Student: Which surface does this 64-residue minibinder cover on its target, an SCP domain-containing protein from Bdelloidea?

Target: MYNKVLNDLLYSHNFYRAHHSAPSLVISQRLNFIAQKYAEHLAATSKFEHSGNTFGNEPLGENLFMQWISEGRVPVSGREAAKNWYGEIELYDFKHPRYSEDTGHFTQMIWQSSQKMGVGVALSANGREVYIVTNYYPVGNIINPGYFERNVLPVKL

Starting binder: RLRARVEVDSRFARELLAILRSRESPRDIIRRIRRLARRARASGEDFRVILVFEADSPARRRRR

Folding the sequences together gives this model.
């Protein structure tokens, strides 16, 4: 379960990033550990909030995905998480690059300067909730002037 | 952000939509839908809901 989610998320990220002229991400086992511990925390507490976790003393990018099912076991798909995050591209205006709450998952996914990715996946005890955490280093979604223009490029070709 | 995929009898759909639009925490939304699901099962109705939540990805400001 974990390895399939990890591989699907890495593949999906690098597929989308290639279309946006962004270098491929590389898995970091240290980021996997950080993301996994946080996913387990979310699943144990049923909270849904960002971690504030760091990589050393440096900030991390973070995309969160949670899914719940009313009966049976929750389906688990890294591809679905990536598809939902990337789908925000429909709301992004490349003529006016900027941060928006509606597009922040998309822009982090394709953030040019992000190099490393880590993934955590955890189920609640009853199997009805799944939490997927993706961390990125260096951090994306930097709102200082010039950063979105350089890091969130339109689809190539 | 919250998305839902639902298989719910129309009798319960209005209550479900009200819950989904409430801007409550994911925990509170799930709790209310769980209660609705129990009522639907007690009346013999189909009730299958998948909720998807995405927390806004944080913005960052770099210090110089």
């Amino acid at each position: 379960m974990y390895n399939k989610v990890l591989n699907d998320l890495l593949y999906s990220h690098n597929f989308y990033r290639a279309h946006h002229s962004a270098p491929s991400l590389v898995i970091s086992q240290r980021l996997n550990f950080i993301a996994q511990k946080y996913a387990e925390h979310l699943a144990a507490t049923s909270k849904f909030e960002h971690s504030g976790n760091t990589f050393g003393n440096e900030p991390l990018g973070e995309n969160l995905f949670m899914q719940w099912i009313s009966e049976g076991r929750v389906p688990v798909s890294g591809r679905e998480a990536a598809k939902n995050w990337y789908g925000e591209i429909e709301l992004y205006d490349f003529k006016h690059p900027r941060y928006s709450e509606d597009t922040g998952h998309f822009t982090q996914m394709i953030w040019q300067s992000s190099q490393k990715m880590g993934v955590g996946v955890a189920l609640s005890a009853n199997g009805r909730e799944v939490y997927i955490v993706t961390n990125y280093y260096p951090v994306g979604n930097i709102i200082n002037p010039g950063y979105f223009e350089r890091n969130v490029l339109p689809v190539k070709l | 952000r919250l998305r839902a995929r639902v298989e719910v009898d129309s009798r319960f759909a209005r209550e479900l939509l009200a819950i989904l639009r409430s801007r409550e925490s994911p925990r509170d939304i799930i709790r209310r839908i769980r209660r609705l699901a129990r009522r639907a099962r007690a009346s013999g109705e189909d009730f299958r809901v998948i909720l998807v939540f995405e927390a806004d990805s944080p913005a960052r400001r770099r210090r110089r």

Tutor: It covers an exposed strand edge around target F65 to W68, which pairs with the binder's second strand. The binder's second helix lies alongside, and its tail runs past target H50, Y99 and H105 toward N141 and I143. All structures and binding effects here are computed estimates, untested by experiment.

Student: Binder L51 pairs backbones with target W68 and rests against it. Is L to Y at position 51 a gain, a loss or neutral?

Tutor: A predicted loss. No reliable bound arrangement emerges, so it is only a guess that the ring is too bulky there.

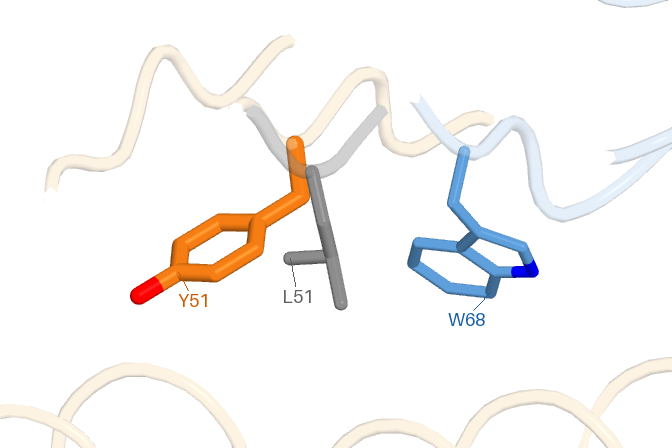
L to Y at position 51, with the old side chain gray, the new one orange and target W68 blue. Only one of the repeated predictions is pictured each time, with dashes for its possible hydrogen bonds; some don't hold up in repeat predictions, and the text doesn't count them.

Student: In the tail, P58 leans on target H50. Any benefit from P to R at position 58?

Tutor: No predicted benefit, no harm. Arginine keeps that contact and adds a backbone hydrogen bond to target N141. Neighboring binder S57 trades hydrogen bonds, so the changes may cancel.

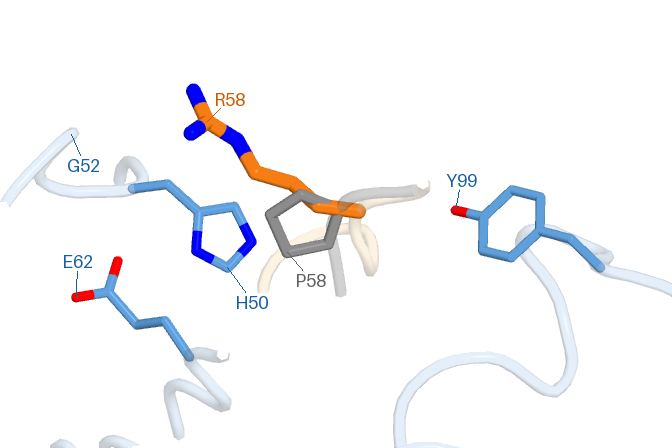
P to R at position 58, with target H50, E62 and Y99.

Student: Binder A59 touches target Y99. How is binding affected by A to L at position 59?

Tutor: Hardly at all, in the model. Leucine also reaches target I143, but extra nonpolar contact here seems to count for little.

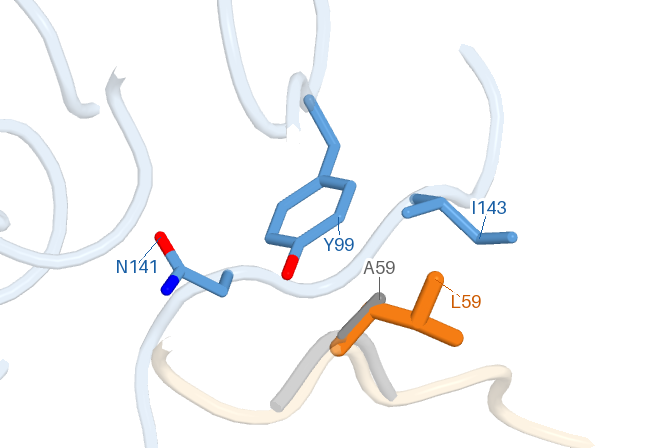
A to L at position 59, with target Y99, N141 and I143.

Student: On the strand, V52 sits against target F65 and Q67. With V to F at position 52, does the binder hold on as well?

Tutor: Yes, just as well, by prediction. The ring keeps both partners and reaches target E80, suggesting spare room but no reward for filling it.

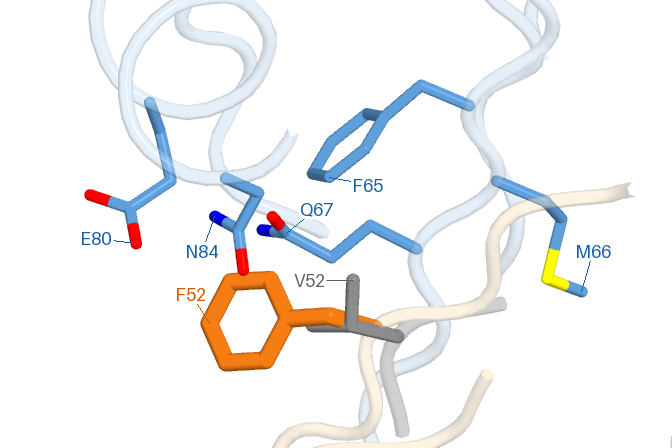
V to F at position 52, with target F65, Q67 and E80.

Student: Binder F53 contacts target F48 and M66, E54 contacts target W85, and A55 contacts target F48, L64 and H105. Would F to N at position 53, E to V at position 54 and A to I at position 55 together loosen the hold?

Tutor: Yes, it is expected to loosen, and the binder cannot be placed with confidence. Losing the aromatic packing is a plausible cause, but no substitution is isolated.

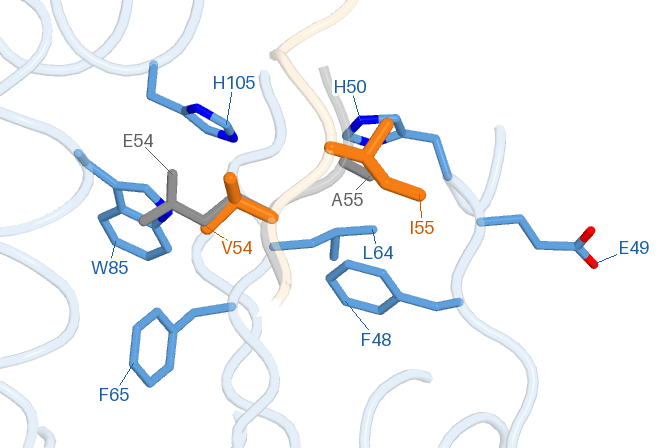
E to V at position 54 and A to I at position 55, with target F48, L64 and W85.

Student: Besides touching target W85, binder E54 lies near target E88. How would you label E to L at position 54 alone?

Tutor: A predicted gain, and this variant replaces the starting design as the baseline. Leucine settles against target F65 and N84. It probably helps by removing repulsion between two acids while adding nonpolar packing.

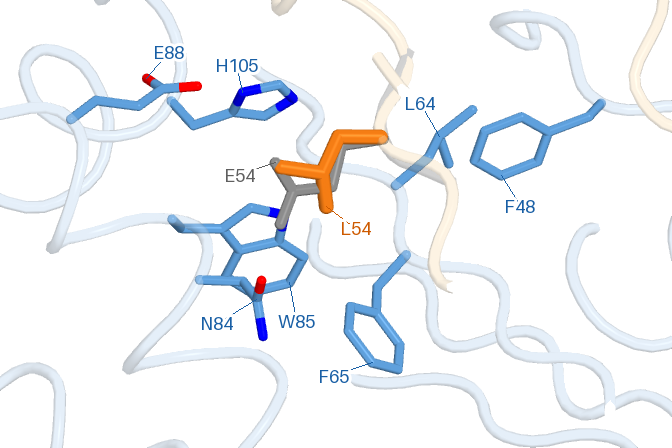
E to L at position 54, with target F65, N84, W85 and E88.

Student: In this baseline, binder P26 in the second helix has no consistent target partner. Any benefit from P to L at position 26?

Tutor: None, it's a predicted liability. Leucine only grazes target S46 and M66, and binder F47 loses its packing against target S70. Proline may help position the helix.

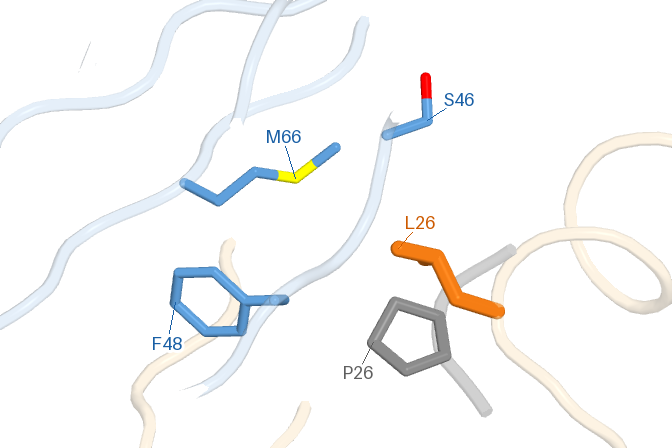
P to L at position 26, with target S46, F48 and M66.

Student: Binder S57 hydrogen-bonds to target E62, N63, Y99 and N141, and lies against G104 and H105. How does S to P at position 57 affect binding?

Tutor: Positively, the model says, so it joins the baseline. Proline keeps the packing and the backbone bond to Y99 but gives up the other hydrogen bonds. Its ring restricts the backbone, which may hold the tail in its bound shape and outweigh those losses.

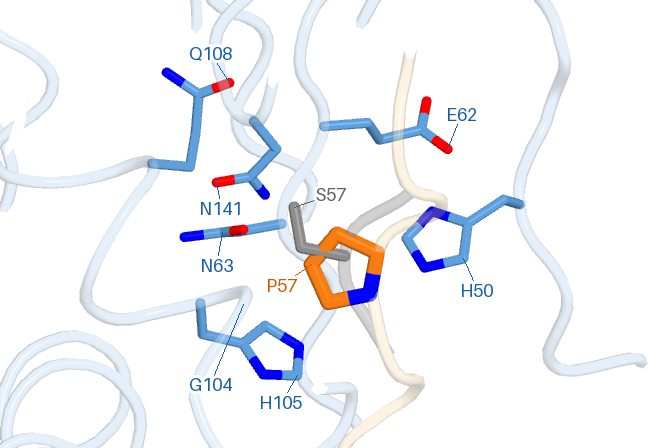
S to P at position 57, with target N63, G104, H105 and N141.

Student: Binder R1 now just brushes target D102. Does the hold survive R to D at position 1?

Tutor: Yes, the predicted hold is about equal. Aspartate sits near the like charge of target E88, but a chain end may be mobile enough to tolerate that.

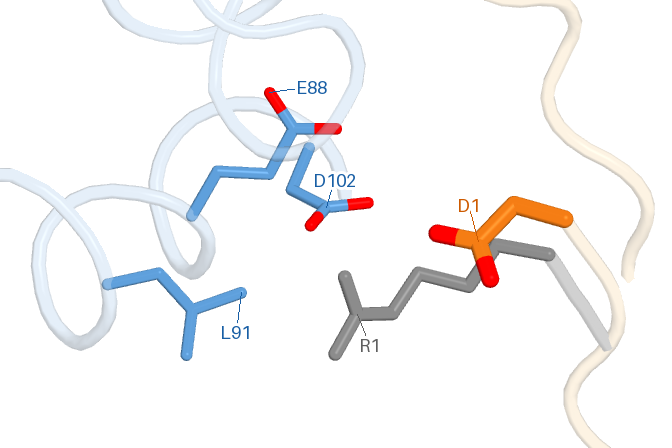
R to D at position 1, with target E88 and D102.

Student: The helix residue R34 rests on target W68. Would you expect R to E at position 34 to loosen the hold?

Tutor: No, it is predicted to tighten, and the substitution is kept. Glutamate also rests on W68, so the contacts don't explain the gain. It might ease repulsion within this arginine-rich helix.

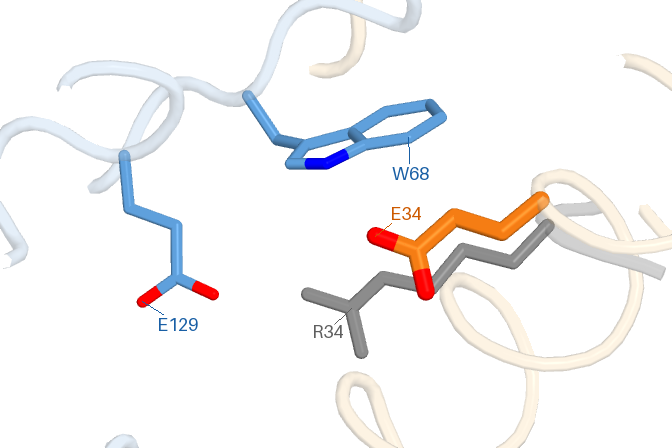
R to E at position 34, with target W68 and E129.

Student: Binder I50 touches target Q67 and I69, and A59 touches target Y99. Binder D56 bonds through its backbone to target H50, touches E101 and lies near E88. Gain, loss or neutral for I to T at position 50, D to P at position 56 and A to S at position 59?

Tutor: A computed gain, and all three enter the baseline. Threonine retains only Q67, proline keeps H50 and E101, and serine keeps Y99. Binder R1 loses a salt bridge to target E88, and binder A55 leaves target L64. Removing an acid near two target acids and stiffening the tail could both help, but the credit cannot be divided.

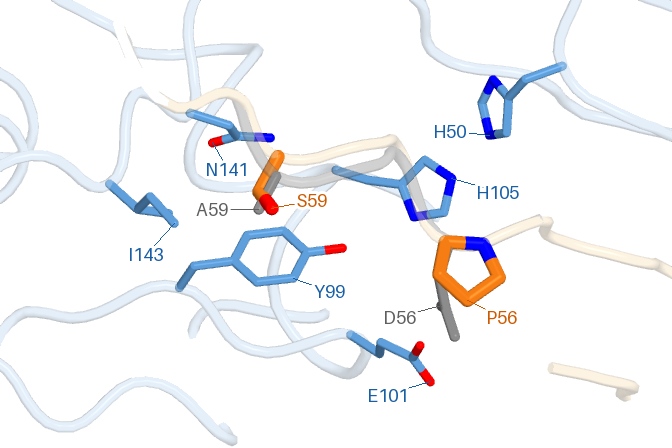
D to P at position 56 and A to S at position 59, with target H50, Y99 and E101.

Student: Binder F47 has a backbone bond to target S70, L51 pairs with target W68, and L54 meets target F65 and N84. Any benefit from F to R at position 47, L to M at position 51 and L to V at position 54?

Tutor: None, it's a large predicted liability. Arginine only skims target S70 and E71, methionine preserves the W68 contacts, and valine touches target H105 instead of F65 and N84. Valine may be too short, though the other substitutions could share the blame.

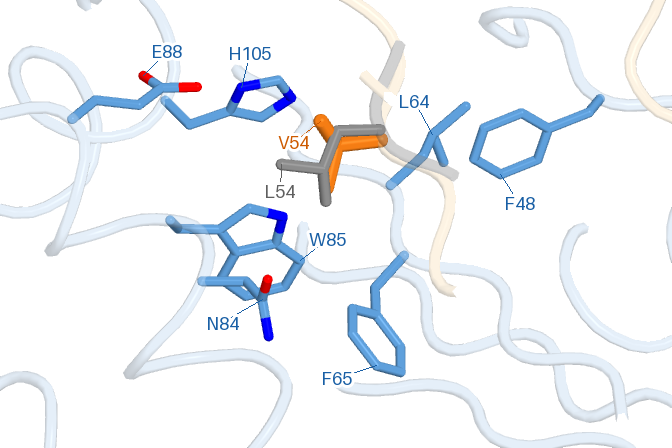
L to V at position 54, with target F65, N84 and H105.

Student: Binder V52 still lies against target F65 and Q67. What does V to A at position 52 do to binding?

Tutor: It weakens it, by prediction. Alanine keeps only F65, and the binder's helix loses contacts with target F48 and M66. Although some contacts return elsewhere, a methyl group seems too small to seat the strand.

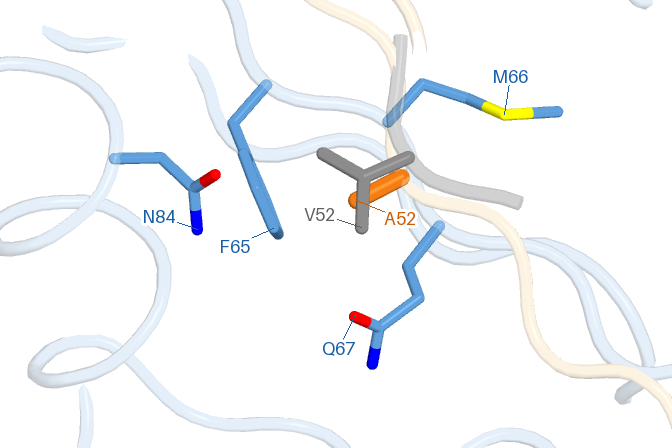
V to A at position 52, with target F65 and Q67.

Student: Binder R60 touches target P59 and V139 and pairs backbones with N141 and I143. Does it hold as well after R to I at position 60?

Tutor: Yes, about as well in the model. Isoleucine exchanges target P59 for I142, and binder R62 slips off target Y147. The backbone bonds persist and may matter more than the side chain.

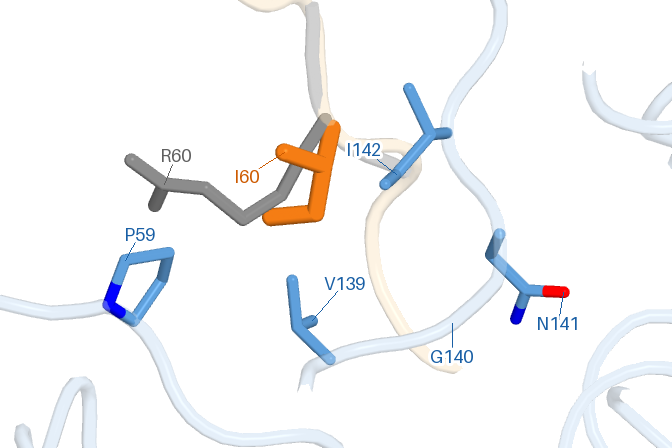
R to I at position 60, with target P59, V139 and I142.

Student: Would V to I at position 52, where valine meets target F65 and Q67, loosen the hold?

Tutor: No, the expected hold is unchanged, and valine stays. Isoleucine additionally reaches target E80 and N84. Taken with phenylalanine and alanine, this suggests that valine supplies all the bulk needed.

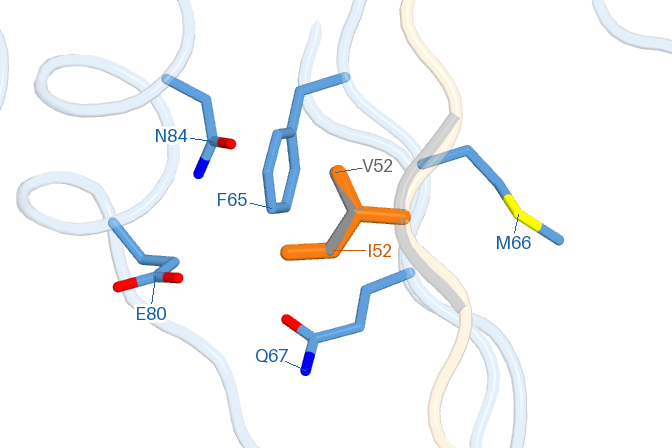
V to I at position 52, with target F65, Q67, E80 and N84.

Student: Binder R27 touches target S46. Binder A55 rests on target F48, with backbone bonds to H50 and H105, while binder R62 contacts target I142, N144 and Y147. How would you label R to E at position 27, A to P at position 55 and R to Y at position 62?

Tutor: A large predicted loss. Glutamate makes only glancing contact with target S46 and K47, and tyrosine loses Y147. Proline keeps alanine's contacts and adds packing on target H50 and L64. The weakened helix and tail contacts may be responsible, or proline may strain the backbone; this variant cannot separate them.

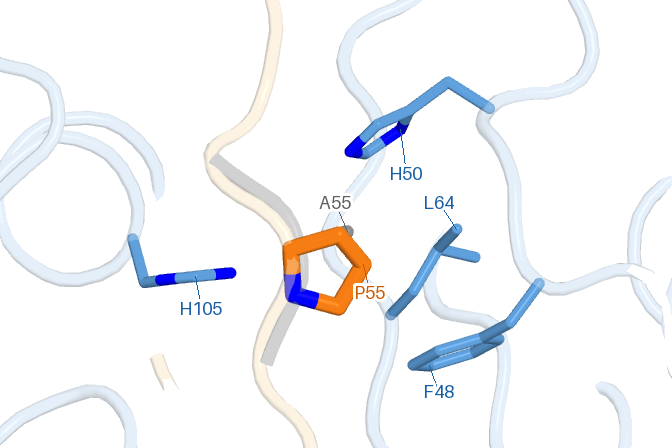
A to P at position 55, with target F48, H50, L64 and H105.

Student: Which design comes out best overall?

Tutor: The baseline carrying E34, T50, L54, P56, P57 and S59. It is predicted to bind far better than the start, with a confidently modeled interface.

Final binder: RLRARVEVDSRFARELLAILRSRESPRDIIRRIERLARRARASGEDFRVTLVFLAPPPSRRRRR

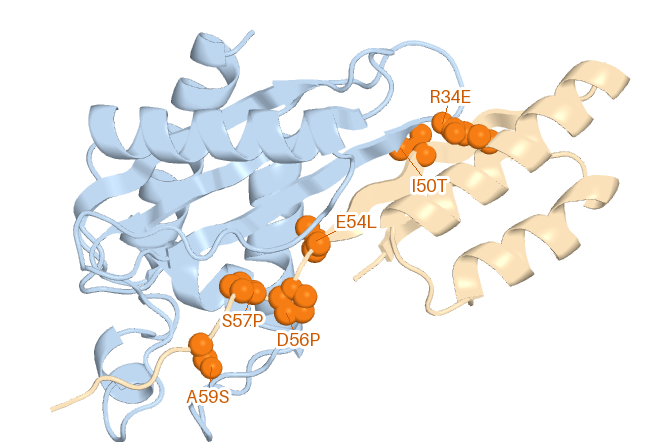
The final complex, with the target pale blue, the binder pale orange and side chains that differ from the start as orange spheres.

Student: So what does this target want from a binder?

Tutor: The predictions favor a strand whose positions 49, 51 and 53 pair with the backbone of target S70, W68 and M66, with nonpolar side chains from strand and helix covering target W68 and F48. Binder position 52 needs about valine's bulk or more, and position 54 prefers leucine to an acid near target E88. In the helix, glutamate is favored over arginine at 34.

In the tail, they favor proline at 57, possibly an uncharged, rigid residue at 56, and retained backbone bonds from 60 to target N141 and I143. They argue against tyrosine at 51, alanine at 52 and leucine at 26. Keeping binder R27, F47, F53, A55 and R62 is prudent, though that evidence comes only from combined substitutions. Simply enlarging the side chain at 52, 58 or 59 brings no predicted reward.